# Tuning a minibinder against an anti-sigma B factor antagonist

Target, the anti-sigma B factor antagonist from Mucilaginibacter: MSKLLEITEEQNVPIARILVQEANLSHAGQLKDELIAALDHYRNSVLVDFSDVNYVDSSFLGALVSSLKYAVAGKLDVAVLNPNKDISDLFALIRLDKVFKIYPNKEEALTKYRK

Starting 67-residue binder: GEEEKLKKLKEKISDKAENPEEFDPEGLRKLFVEYVDLLIKIDPDGVIDAVEAFLKALEKYDKELNQ

Structure prediction before any mutation:
Amino acid sequence: MSKLLEITEEQNVPIARILVQEANLSHAGQLKDELIAALDHYRNSVLVDFSDVNYVDSSFLGALVSSLKYAVAGKLDVAVLNPNKDISDLFALIRLDKVFKIYPNKEEALTKYRK
Amino acid sequence: GEEEKLKKLKEKISDKAENPEEFDPEGLRKLFVEYVDLLIKIDPDGVIDAVEAFLKALEKYDKELNQ
């Protein structure tokens, strides 16, 4: 299976770009596996880039929340970058904006997470 | 008080999530939002677990998201 996340580092912060436009239950297990591996490898918070994502389902969002729980247990974070309007509205509708830090661009996120 | 209200909301959410013949995801979402807004004030450490549980319940209700 091809990687779901393309991970780059900027200012020593890993940024994981989701490579699919429709992120659903078929990607949920892979998302969790790759995010946990990134948290373990970089030993740092991970910024998840939604730039290409047009659609998510509850299974994918559940995997994202599970990955955040893992990160928090290790004193780290998982943040969300670049959600489009539909994704942002969905996050607000179900209070994911109370769970995740969400940034409209990586520059704002990097000011909080770089070191 | 607010703790009793929180407990009652949690019970209502559980009842709706376990009753599949009453397909009502909007009703479930409304209860969840009320629950989380109160939980943030009373026990913010529990919010992530509550959201996770809600997403599992929503998966049962929202078949368009299960593609």

The site is mostly helical. On the target, Leu61, Val65, Leu68, Ile94, Leu96 and Val99 offer hydrophobic surface, Ser58, Ser59 and Ser66 offer hydroxyls, and Lys69, Arg95 and Lys98 carry positive charge. The binder faces them with its second and third helices.

All structures here are computer models, so every binding outcome is a prediction, not a measurement. Each variant changes the binder and is compared with the template, the best design so far.

## Variant 1

In helix 2, Arg29 to Gln changes a residue lying against target Leu93 and Ile94, and Val33 to Ala shortens one against target Arg95. Together they are expected to help, and the variant becomes the template. Gln29 hydrogen-bonds to the target's Leu93 backbone, while Ala33 still reaches Arg95. That new bond may contribute, but neither change is tested alone.

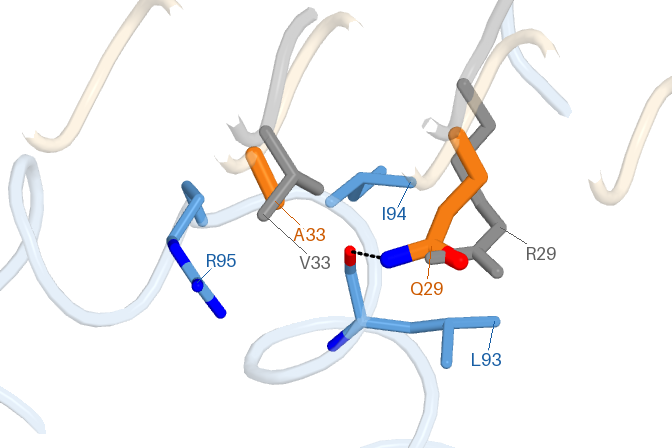
Arg29 to Gln and Val33 to Ala by target Leu93, Ile94 and Arg95, with old side chains gray, new ones orange and target residues blue. Throughout, dashed lines are the polar contacts of just the one model drawn; the text follows the consensus of the predictions, so the two can differ.

## Variant 2

Ala33 to Val restores the original side chain beside target Arg95, and Val47 to Ala trims a helix 3 residue that grazes target Val99. This is expected to hurt. Both keep their contacts, but binder Gln29 loses its packing against target Leu93, a possible factor.

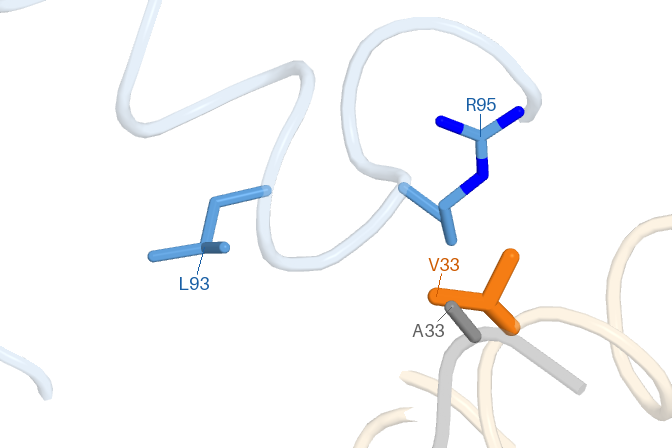
Ala33 to Val near target Leu93 and Arg95.

## Variant 3

Ile48 to Val shortens a side chain resting on target Leu68 and Lys69. Glu52 to Lys replaces one that touches target Val65, hydrogen-bonds to Ser66 and salt-bridges Lys69. The pair is expected to hurt badly, and no reliable complex emerges. Putting lysine opposite lysine is the likely problem, though reduced packing could add to it.

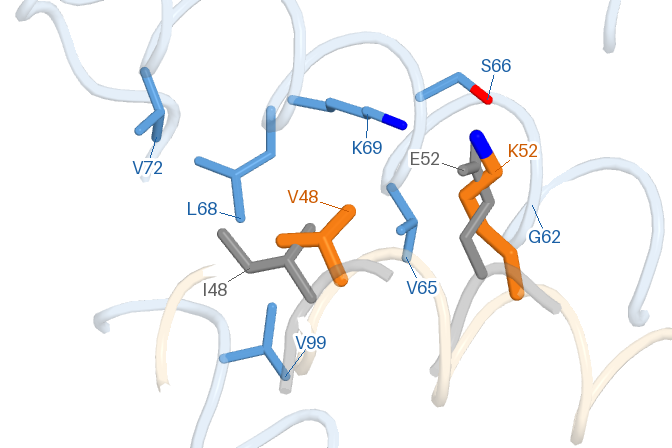
Ile48 to Val and Glu52 to Lys near target Val65, Ser66, Leu68 and Lys69.

## Variant 4

Gln29 to Met changes the residue hydrogen-bonded to target Leu93, and Ala33 to Leu enlarges the neighbor of target Arg95. Predicted binding is about the same, so the template stays. Met29 now rests on target Ile94, as do binder Phe32 and Phe54, while Leu33 still meets Arg95. Extra hydrophobic contact may offset the lost bond.

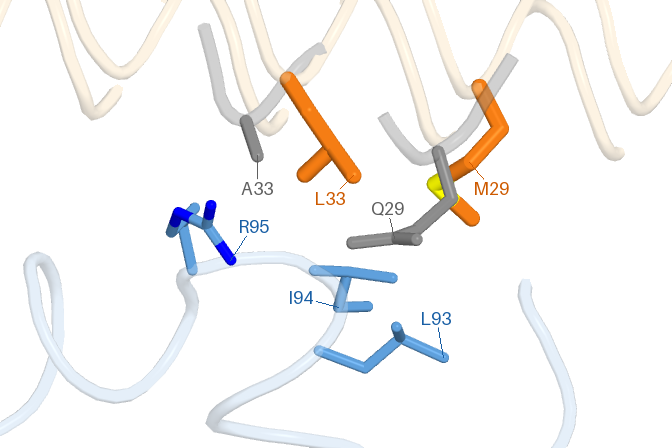
Gln29 to Met and Ala33 to Leu by target Leu93, Ile94 and Arg95.

## Variant 5

Leu58 to Phe alters a residue with a backbone hydrogen bond to target Ser58. Asp62 to Asn neutralizes a loop residue that bonds to target Ser58 and Ser59 but sits near the like charge of Asp57. These changes are expected to hurt. Phe58 only brushes the target and Asn62 makes no lasting contact, so the lost bonds probably outweigh any relief from repulsion.

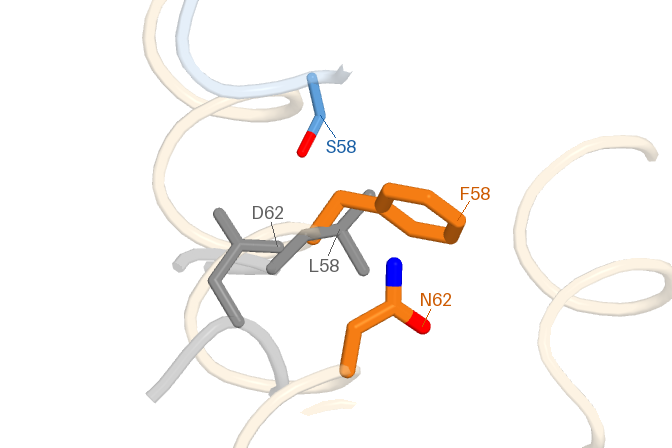
Leu58 to Phe and Asp62 to Asn near target Ser58, with the old binder overlaid on the new pose.

## Variant 6

Ile48 to Tyr adds a ring against target Leu68 and Lys69, while Leu55 to Asn changes the residue covering target Ser58, Leu61 and Gly62. Expect this to hurt severely: the model finds no convincing placement. An amide probably suits that largely nonpolar patch poorly, and tyrosine may crowd its neighbors.

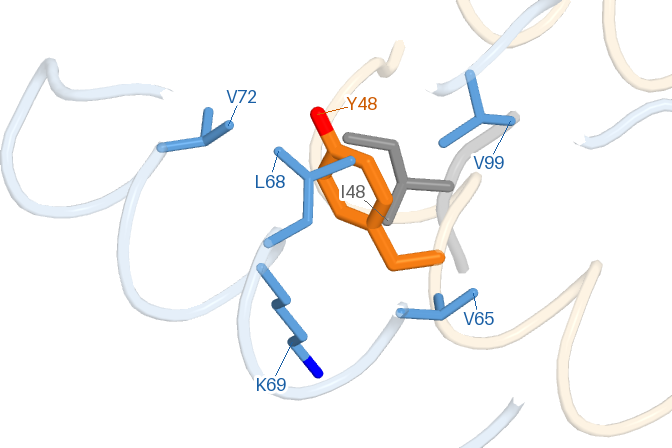
Ile48 to Tyr near target Val65, Leu68, Lys69 and Val99.

## Variant 7

Val47 to Phe enlarges the residue skimming target Val99, and Leu55 to His puts an imidazole over target Ser58, Leu61 and Gly62. The combination is expected to hurt greatly, leaving the binding arrangement uncertain. Polarity at 55 is again a suspect, although Phe47 may also be too bulky.

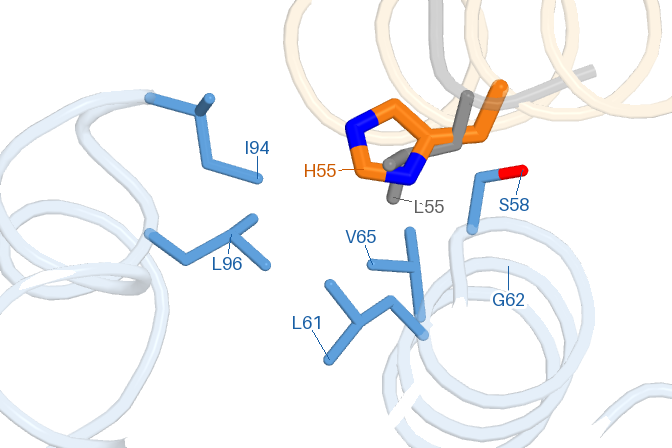
Leu55 to His near target Ser58, Leu61, Gly62 and Val65.

## Variant 8

Val47 to Ile lengthens the residue at the fringe of target Val99, and Ile48 to Leu shifts the branching against target Leu68 and Lys69. Conservative as they are, they are expected to hurt. Both keep the same partners, so the contacts do not explain the loss.

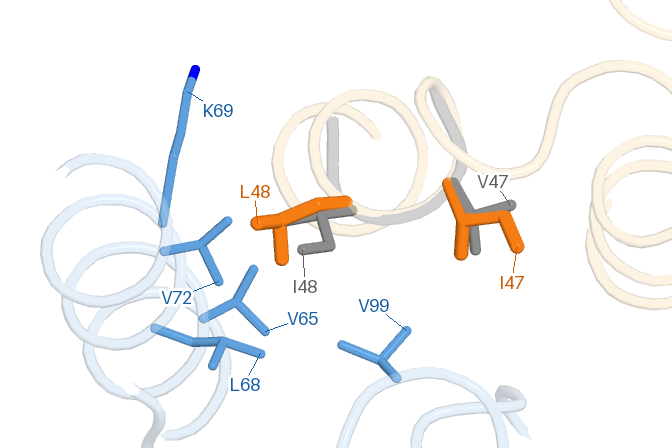
Val47 to Ile and Ile48 to Leu near target Leu68, Lys69 and Val99.

## Variant 9

Phe32 to Thr removes a ring that just reaches target Ile94, and Val51 to Leu extends a residue touching target Val99. The variant is expected to help and takes over as template. Thr32 has no steady partner, but Leu51 spans target Arg95, Leu96 and Val99. Binder Val47 and Ile48 also settle against Val99, and Phe54 against Ile94. Fuller hydrophobic packing is a plausible reason, though either change could drive it.

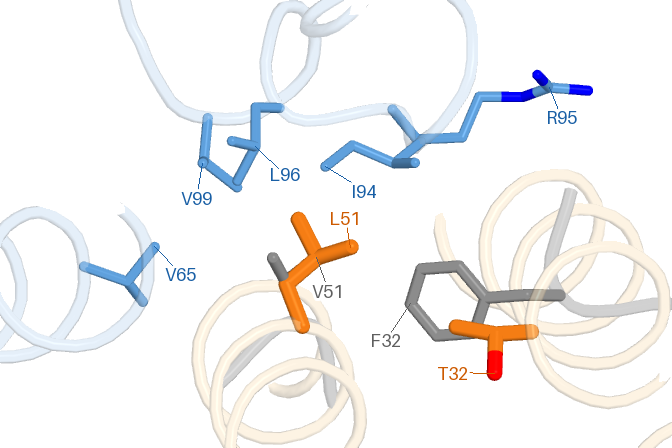
Phe32 to Thr and Val51 to Leu by target Ile94, Arg95, Leu96 and Val99.

## Variant 10

Asp49 to Ala replaces a salt-bridge partner of target Lys69, and Glu59 to Pro a residue hydrogen-bonded to target Ser58 and Ser59. Both together are expected to hurt substantially. Ala49 loses touch with the target, and Pro59 hardly reaches the serines. Beyond those losses, proline lacks a backbone NH and may distort the helix.

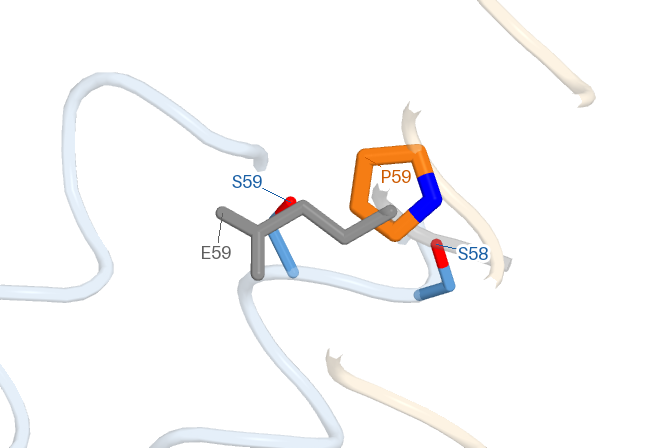
Glu59 to Pro by target Ser58 and Ser59.

## Variant 11

Gln29 to Lys puts a charge where the binder touches target Ile94 and bonds to the Leu93 backbone. Leu58 to Val shortens a contact with target Ser58. This pairing is expected to hurt. Packing survives at both positions, but the hydrogen bond goes with nothing evident to replace it, which may explain the drop.

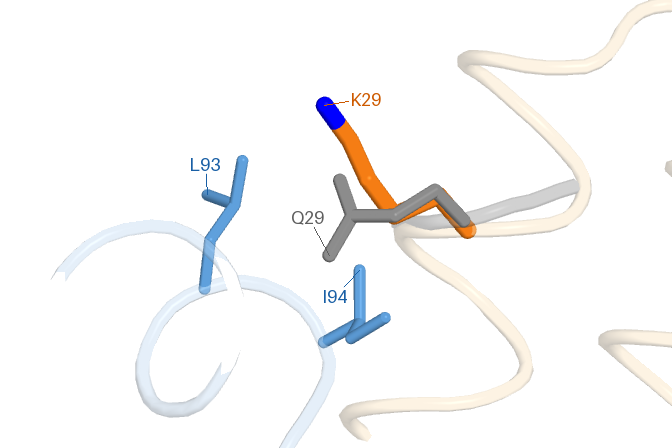
Gln29 to Lys beside target Leu93 and Ile94.

## Variant 12

Leu55 to Phe enlarges the residue over target Ser58, Leu61, Gly62 and Val65, and Glu59 to Asp shortens the one bonded to target Ser58 and Ser59. Little difference is expected, and the template is retained. Phe55 additionally reaches target Ile94 and Leu96, whereas Asp59 disengages. A gain and a loss may be canceling out.

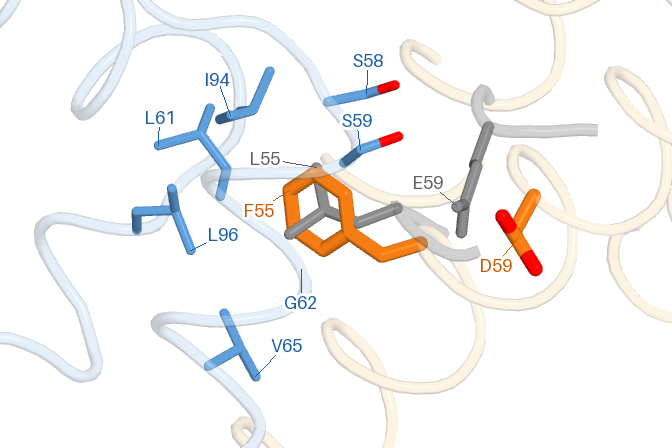
Leu55 to Phe and Glu59 to Asp near target Ser58, Ser59, Leu61, Ile94 and Leu96.

## Variant 13

Leu58 to Trp adds bulk against target Ser58, and Asp62 to Leu replaces a residue hydrogen-bonded to that serine. Expect these to hurt. Trp58 finds no new partner and Leu62 makes only glancing contact, suggesting that hydrophobic bulk is a poor substitute for a polar bond here.

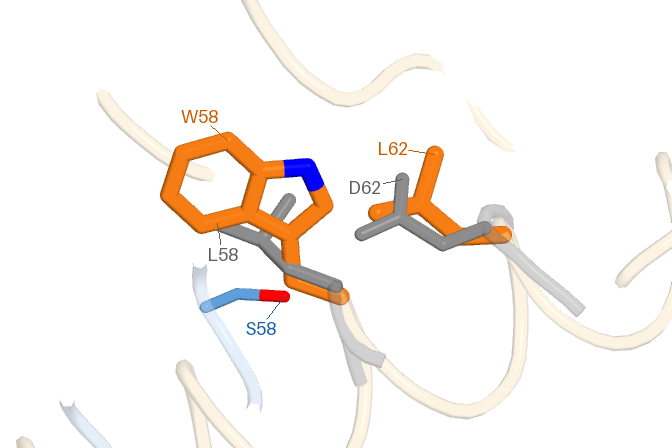
Leu58 to Trp and Asp62 to Leu by target Ser58.

## Variant 14

Asp37 to Glu lengthens the salt-bridge partner of target Arg95. Ile48 to Glu places an acid against target Leu68, Lys69 and Val99. The changes are expected to hurt heavily, and no trustworthy complex is predicted. Burying a charge among hydrophobic residues seems the likelier cause, even with a lysine nearby.

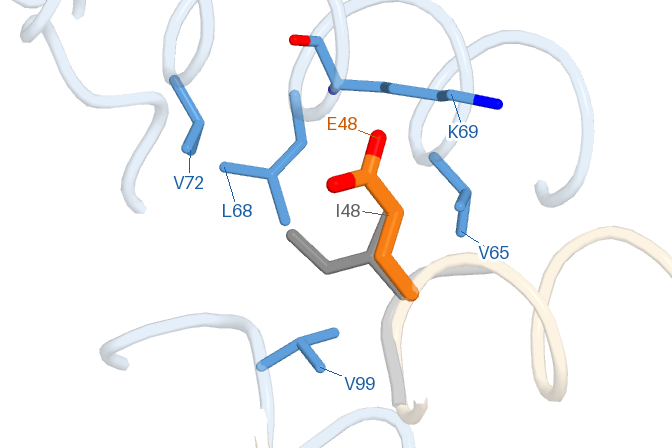
Ile48 to Glu near target Leu68, Lys69 and Val99, with the variant overlaid on the earlier pose.

## Variant 15

Ala33 to Asn adds an amide beside target Arg95, and Leu55 to Ser shrinks the residue covering target Ser58, Leu61, Gly62 and Val65. This is expected to hurt sharply, with no dependable docking. Serine would probably leave the patch unfilled, though Asn33 may share the blame.

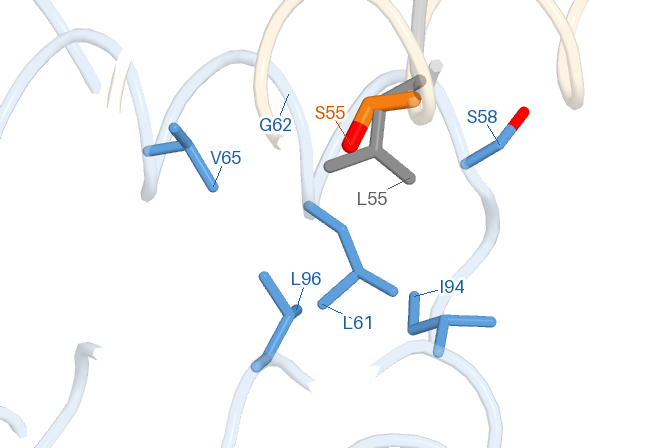
Leu55 to Ser near target Ser58, Leu61, Gly62 and Val65.

## Variant 16

Val47 to Ala trims a contact with target Val99, and Glu59 to Thr changes the residue bonded to target Ser58 and Ser59. The pair is expected to help greatly and becomes the template. Thr59 keeps those bonds and adds bonds to the target's Ser58 side chain and Ser59 backbone. Ala47 only skims Val99, binder Val36 gains target Lys98, and binder Asp62 releases Ser58. Ala47 also appeared in the unfavorable variant 2, which points toward threonine's short-range hydroxyl as the reason, although the templates differ.

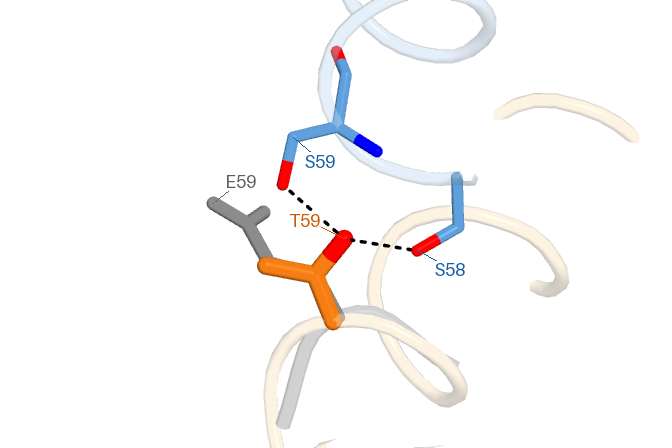
Glu59 to Thr by target Ser58 and Ser59.

## What this target wants

Variant 16 is the best design overall, with a confidently modeled interface and far better predicted binding than the start. It carries Gln29, Thr32, Ala33, Ala47, Leu51 and Thr59.

Final binder: GEEEKLKKLKEKISDKAENPEEFDPEGLQKLTAEYVDLLIKIDPDGAIDALEAFLKALTKYDKELNQ

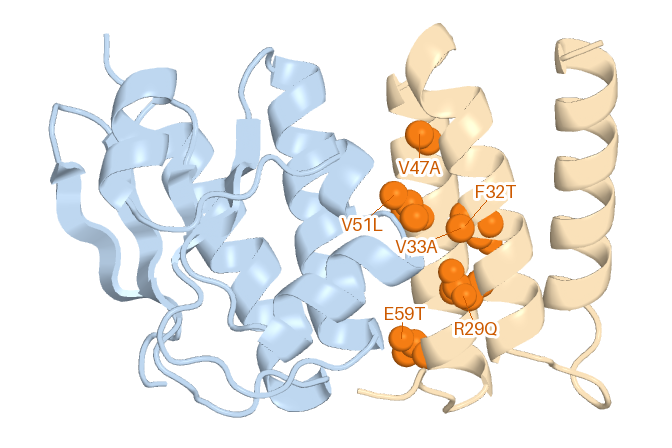
The final complex, with the target pale blue, the binder pale orange and side chains that differ from the start as orange spheres.

The changes all came in pairs, so single-position preferences are inferences. The predictions favor a hydrophobic face on binder helix 3: Ile48 against target Leu68 and Val99, Leu51 reaching Leu96, Phe54 on Ile94, and leucine or possibly phenylalanine at 55 over Leu61 and Gly62.

Around that face, they favor keeping acids opposite the target's positive charges, with binder Asp37 at Arg95, and Asp49 and Glu52 at Lys69. At the edges they favor neutral hydrogen bonders, binder Gln29 for the target's Leu93 backbone and Thr59 for its Ser58 and Ser59. Alanine suffices at binder positions 33 and 47.

Going by the predictions, the binder should avoid polar residues at 48 or 55, positive charge at 52, proline at 59, and aromatic bulk at 58 combined with loss of Asp62.